Edits to a minibinder against a bacterial Rieske ferredoxin

The target is a bacterial ferredoxin of the Rieske superfamily.

Target sequence: MQFAAKLAEVPLWGKKLVTVNGEEVVLINDKGTITACENYCPHQGSPMLAGVVKDGAISCPRHGWHYDLANGACTDHPGYTLKTYRVEVVGDDIMIGTATESD

Starting binder: SNFYNLEFVIKLVDKVLKEMIELRKELEEGKDYKEIEEKLEKIMKRMVKELMERGGVSEDKAMEIFQTMVLGVYQGESEEKAKKFILEILQ

This is the structural model for those sequences.
């Protein structure tokens, strides 16, 4: 687990792009739940930082494909997976672990 | 296509951007995080309602506009760049 950001840096419905171990990670505050995904849509590489977050999913800003933030699965097109990361909030610190799809 | 009240939408966006910048300053000054979240939630609900009822904007586009504004404010993007992206959402 590595430090990613302070909780205050990711306000409600907010997102923050951080770099951890050379990887660009998008931290997401979805109604008080902190999740993390890669910044680049696996479809055509659009930045997920601009995506809309709703009900545990993020939509790609280019084509509107939806990815489940718990497991990265694309609900619109099976077979596409958005890389997600394990997140733990310790006090005011957002800590992230290994990517769920990197292994 | 949608017929937006664009003048109203732009004025509302400008007003809300200024409110969000003040909330970011309060957070940087050490104000209580939960208090800031409560204020941001109230702003979100008011903005989404006004965008739908007076701006002619769908709920999904209103949420996209709001989340784009939050991103811009906390990334330190210029107000002009944020407004440009919001106009693209409406096109």
């Amino acid at each position: 687990m590595q430090f990613a950001a302070k909780l205050a840096e990711v306000p409600l419905w907010g997102k923050k792009l951080v770099t951890v171990n050379g990887e660009e990670v998008v931290l997401i505050n979805d109604k008080g739940t902190i999740t993390a995904c890669e910044n680049y849509c696996p479809h055509q590489g659009s930045p997920m930082l601009a995506g809309v977050v709703k009900d545990g999913a993020i939509s790609c800003p280019r084509h509107g494909w939806h990815y489940d933030l718990a497991n990265g699965a694309c609900t619109d097109h099976p077979g596409y997976t958005l890389k997600t990361y394990r997140v733990e909030v310790v006090g005011d610190d957002i800590m992230i672990g290994t990517a769920t799809e990197s292994d | 296509s949608n017929f937006y009240n664009l003048e109203f939408v732009i004025k509302l966006v400008d007003k809300v951007l200024k409110e969000m910048i003040e909330l970011r300053k309060e957070l940087e000054e050490g104000k209580d995080y939960k208090e800031i979240e409560e204020k941001l939630e109230k702003i979100m609900k008011r903005m989404v309602k006004e965008l739908m009822e007076r701006g002619g904007v769908s709920e999904d586009k209103a949420m996209e506009i709001f989340q784009t504004m939050v991103l811009g404010v906390y990334q330190g993007e210029s107000e002009e760049k944020a407004k440009k992206f919001i106009l693209e959402i409406l096109q």

Every structure and effect described here came from a computer prediction of the complex, and none was measured.

1. D60->E and Y74->M, made together, left the ranking about level, so the starting sequence remained the best design so far. Both sites lay on the binder's third helix. D60 had formed a salt bridge with target K54, whereas the longer glutamate only grazed target S59 and H66. M74 rested against target P11 as the tyrosine had, suggesting that this contact did not require an aromatic ring.

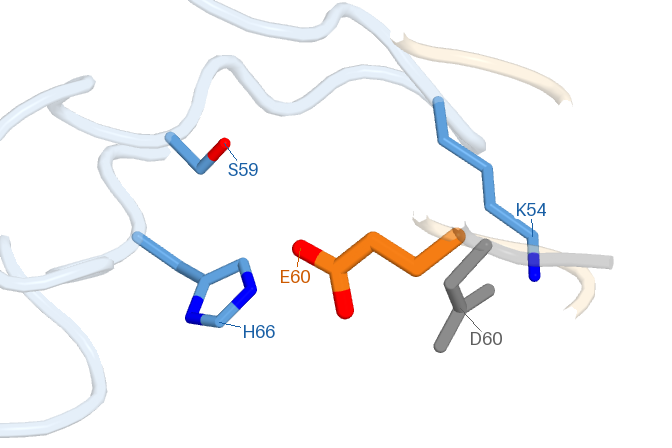
D60->E near target K54, S59 and H66, with the old side chain in gray, the new one in orange and target residues in blue. These views use one predicted model apiece and draw its polar contacts as dashes; the text follows the consensus of the predictions, so the two can differ.

2. V70->Y ranked worse and was dropped. The valine, on helix 3, had sat just within reach of the target stretch from P11 to G14. With tyrosine, the binder could not be placed reliably. The ring may have been too bulky for a spot so near the target's backbone.

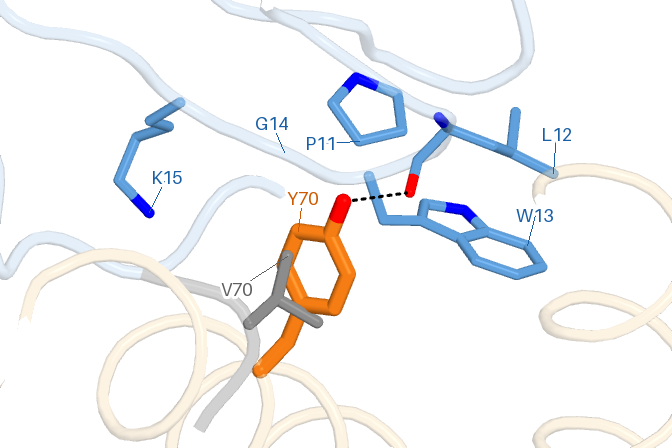
V70->Y beside target P11, L12, W13, G14 and K15.

3. L71->M made little difference to the ranking and was not kept. The leucine, on helix 3, had lain against L49 in a target loop. Methionine is similarly nonpolar, but the modelled placement was too uncertain to show whether it took over that contact.

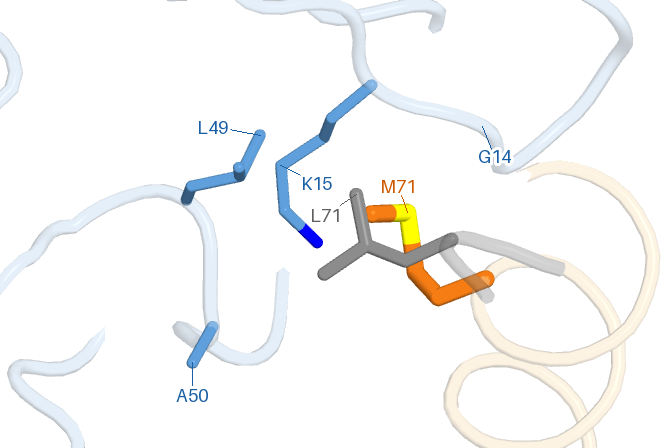
L71->M with target G14, K15, L49 and A50.

4. L27->Y came out about even, and leucine stayed. On helix 1, L27 had only brushed target A8, while the larger tyrosine reached target P11. A ring against proline is often a favorable pairing, but here it brought no clear predicted gain.

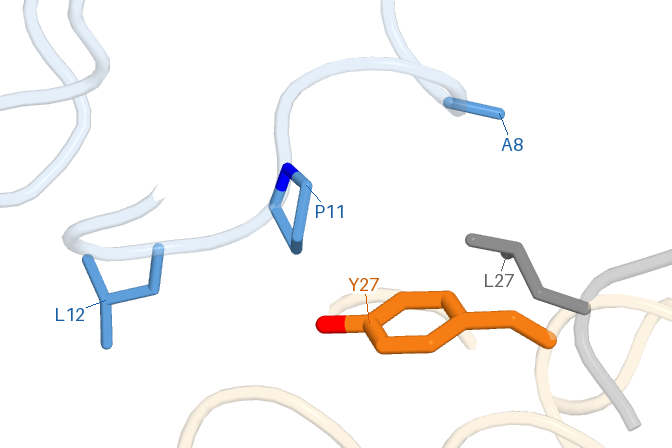
L27->Y near target A8, P11 and L12.

5. M20->V came out ahead in the prediction, giving a new best design so far. Neither residue at this helix 1 site made lasting contact with the target, but helix 3 engaged differently. Binder Q67 and L71 now met target W13, and binder Q75 hydrogen-bonded to the backbone of target E9. Meanwhile, binder F66 lost W13 and L71 left target L49. The smaller valine may have changed how the helices settled together, though the contacts did not establish a cause.

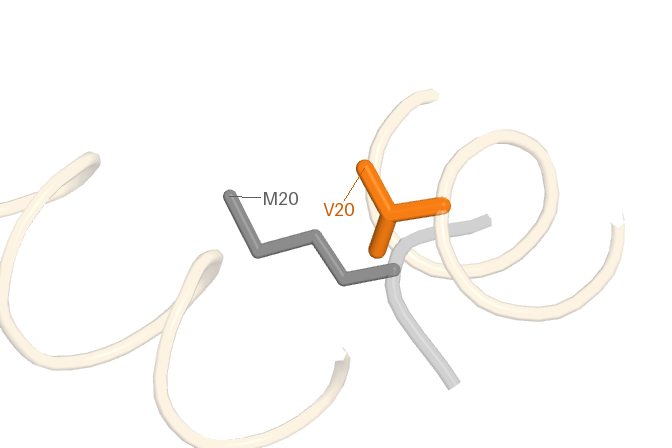
M20->V, with no target residue close enough to draw.

6. Q67->E had a strongly negative predicted effect and was discarded. From helix 3, the glutamine had leaned on target W13, V52 and V53 and hydrogen-bonded to the V53 backbone. The variant had no dependable binding geometry. Glutamate has nearly the same shape, but it lacks the amide's hydrogen bond donor and would bring a charge to a largely nonpolar patch. Either could have been costly.

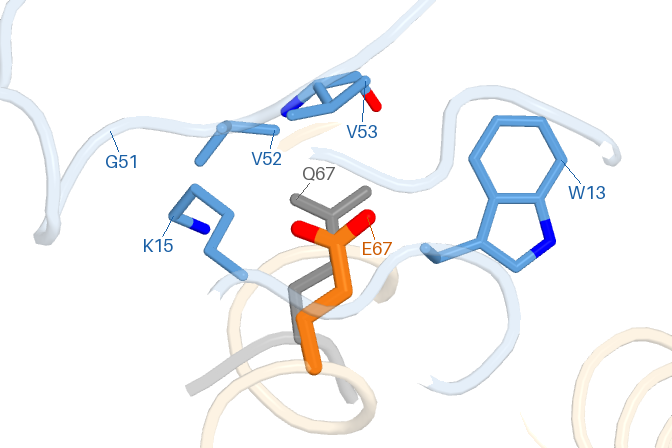
Q67->E, with the variant overlaid on the earlier design's pose, among target W13, K15, G51, V52 and V53.

7. E37->N ranked far better and was carried forward alongside V20. The glutamate, on helix 2, had touched target L12 and hydrogen-bonded to target N29. Asparagine kept the L12 contact and bonded to that residue's backbone instead. A short, neutral amide probably suited the edge of this loop better than a long, charged side chain. Elsewhere, binder Y33 gained a hydrogen bond to target D92, and binder Q67 lost touch with target W13.

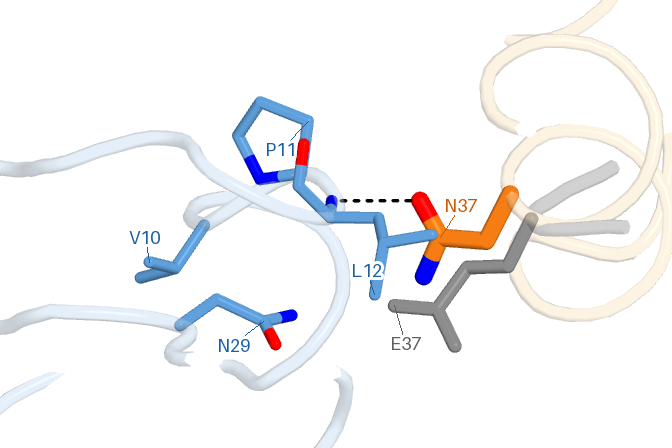
E37->N next to target V10, P11, L12 and N29.

8. Q67->A fell far behind in the prediction, so glutamine was retained. Alanine could not supply the side-chain hydrogen bond to target V53 and offered little surface to V52 or V53. Again, the model found no reliable placement. Since alanine is neutral, charge alone could not account for both results at this site, and the loss of the amide was the likelier shared cause.

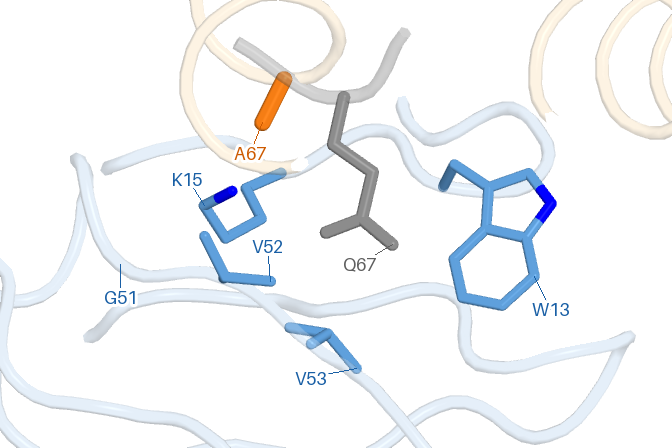
Q67->A with target W13, K15, G51, V52 and V53.

9. M63->I had a positive predicted effect and joined the best design so far. On helix 3, methionine had just skimmed target V53, whereas isoleucine settled against target K54, presumably along its hydrocarbon stem. The binder also repositioned. Its L27 met target A8, and its Y33 traded target D92 for hydrogen bonds to N29 and the V10 backbone. Binder L71 and Q75 lost contact with target W13 and P11, respectively. The gain may have reflected this whole rearrangement as much as the local contact.

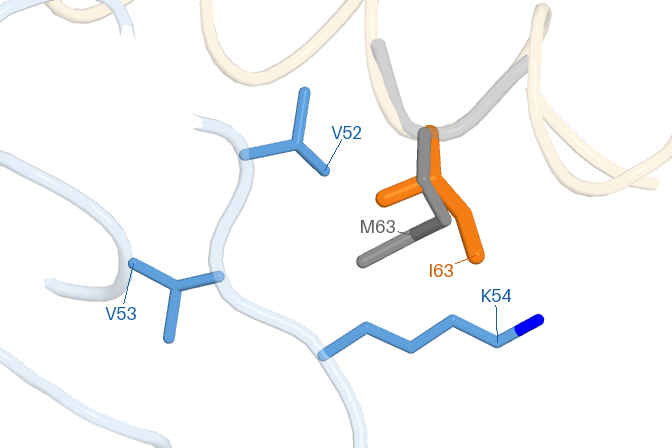
M63->I beside target V52, V53 and K54.

10. L40->M was essentially neutral in the prediction and was not adopted. By now this helix 2 leucine lay against target P11. Methionine touched both P11 and L12, and binder F66 regained target W13. The site seemed to accept either nonpolar side chain without rewarding the extra reach.

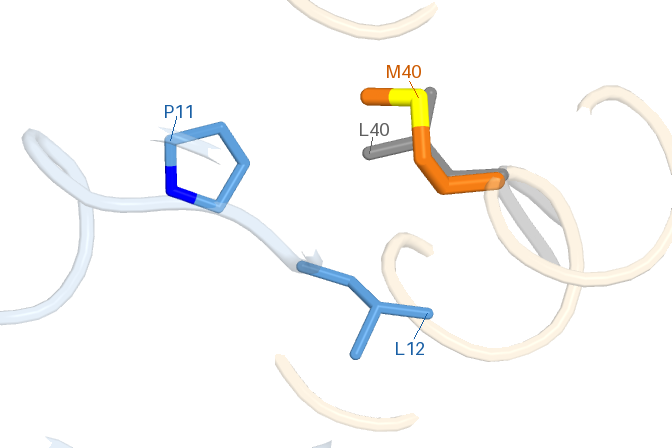
L40->M against target P11 and L12.

11. E64->Q ranked worse, so glutamate stayed. Both versions of this helix 3 residue rested on target V52, although binder L40 lost target P11 in the variant. The negative charge may have helped near target K54, but no salt bridge from E64 was seen, and the local contact did not explain the decline.

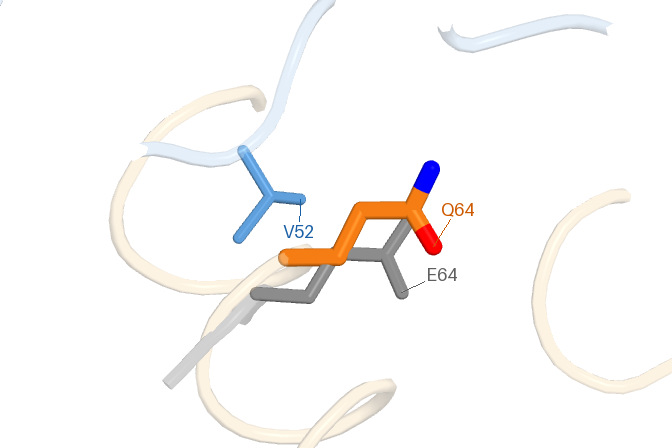
E64->Q next to target V52.

12. E19->L left the prediction much as it was and was set aside. Neither side chain at this helix 1 position consistently reached the target, so the added nonpolar surface apparently had nothing there to cover.

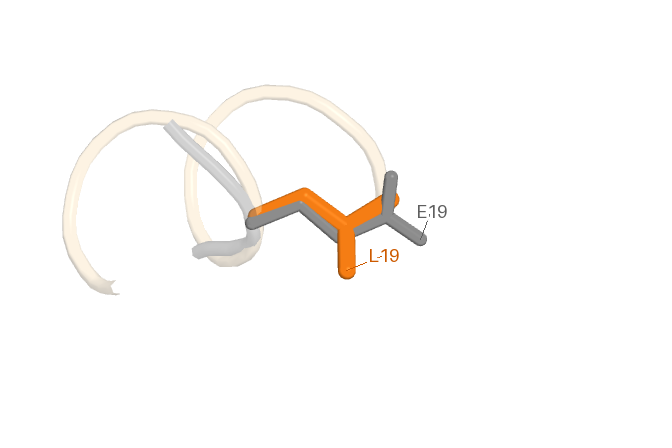
E19->L, with no target residue within drawing range.

13. L40->M combined with E64->Q came out behind, and neither was kept. M40 again spanned target P11 and L12, while Q64 stayed on target V52. Given the results for each edit alone, E64->Q was the likely liability. Restoring contact between position 40 and P11 did not rescue it.

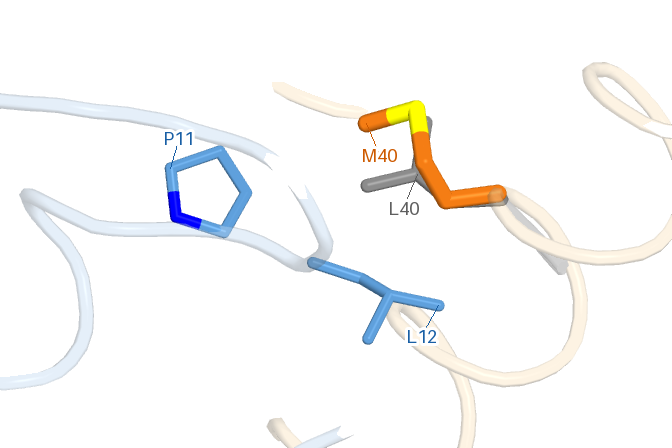
L40->M, from the paired variant, with target P11 and L12.

14. E41->F ranked far worse and was rejected. The helix 2 glutamate had lain against target L12, but phenylalanine made only glancing contact with L12 and W13, and the binder moved. Its Y33 gave up the hydrogen bonds to target V10 and N29 and returned to D92, while its L27 left target A8. Binder Q67 and L71 regained target W13, evidently without compensating. The ring probably fitted poorly despite its nonpolar neighbors, undoing much of the arrangement that had come with I63.

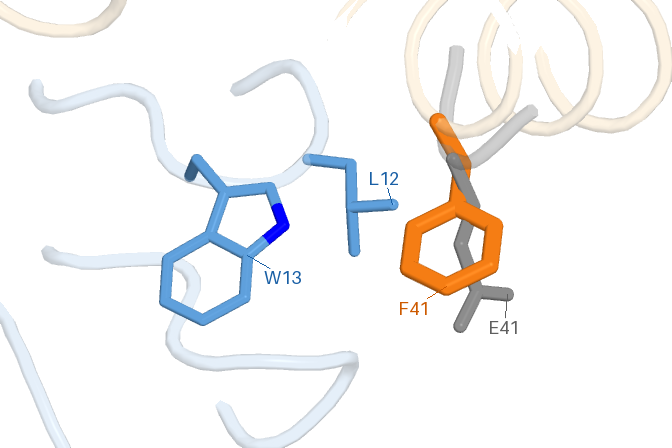
E41->F near target L12 and W13.

15. L40->M together with D60->E produced no clear change in rank, and the best design so far stood. Methionine once more added contact with target L12, while E60 lost the salt bridge to target K54 and found no regular partner. Since L40->M alone had been neutral, a gain masking a loss seemed unlikely.

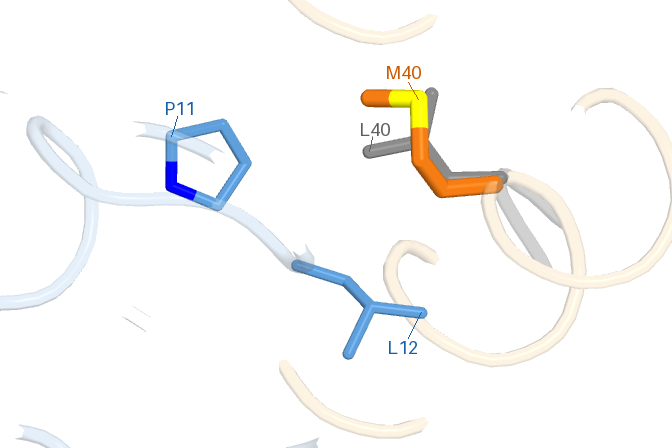
L40->M, from the variant also carrying D60->E, beside target P11 and L12.

16. D60->E on its own also ranked about the same, and aspartate was kept. The salt bridge to target K54 again disappeared with nothing replacing it. That pairing apparently contributed little, as is common when water can reach both charges.

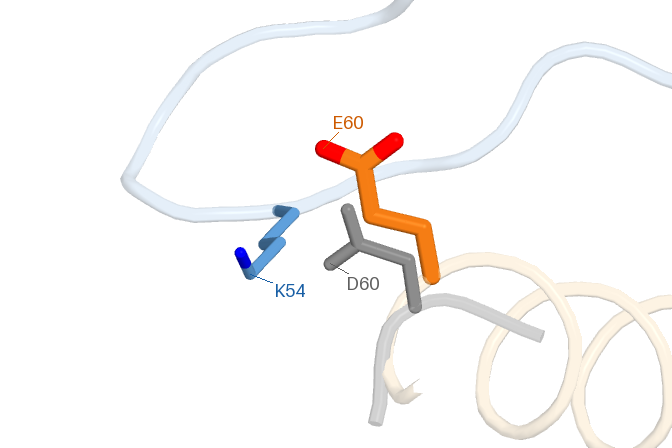
D60->E with target K54.

17. F3->N and L27->S together came out ahead in the prediction, and both were kept. Position 3, in a loop at the start of the binder, had no persistent target contact before or after. The small serine at 27 retained only a faint touch with target A8, but binder Y33 now lay against target V10, and binder F66 against target W13. Trimming residue 27 may have let Y33 settle closer, but neither edit was tested alone, so the credit could not be divided.

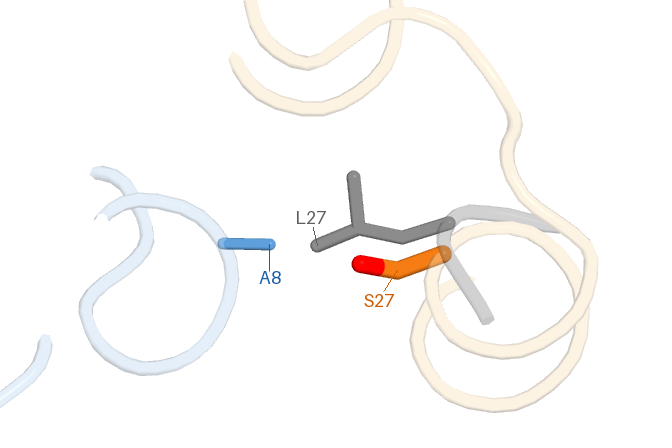
L27->S next to target A8.

That last variant was the best overall, carrying F3->N, M20->V, L27->S, E37->N and M63->I. It ranked far better than the start, and its interface was predicted with confidence.

Final binder: SNNYNLEFVIKLVDKVLKEVIELRKESEEGKDYKEINEKLEKIMKRMVKELMERGGVSEDKAIEIFQTMVLGVYQGESEEKAKKFILEILQ

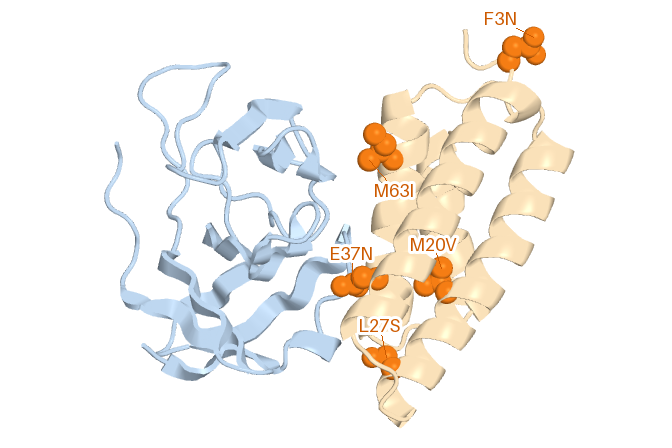
The final complex, with the target in pale blue, the binder in pale orange and side chains that differ from the start as orange spheres.

For this target, the predictions favored neutral amides that hydrogen-bond to exposed backbone: binder N37 to target L12, and binder Q67 to target V53. Binder Y33, never itself varied, covered target L7, A8 and V10 while bonding to N29 and the V10 backbone. Nonpolar side chains supplied much of the rest, with binder L40 and Y74 on target P11, M44 and F66 on target W13, L71 on target K15 and L49, and the branched I63 on target K54. Glutamate was preferred to the alternatives tried at 41, against target L12, and at 64, against target V52. Away from direct contact, valine was favored over methionine at 20.

The predictions tolerated methionine at 40 and the loss of the salt bridge from D60, and extra contacts alone did not ensure a better rank. They argued most strongly against replacing Q67 or putting phenylalanine at 41, and also against tyrosine at 70 and glutamine at 64.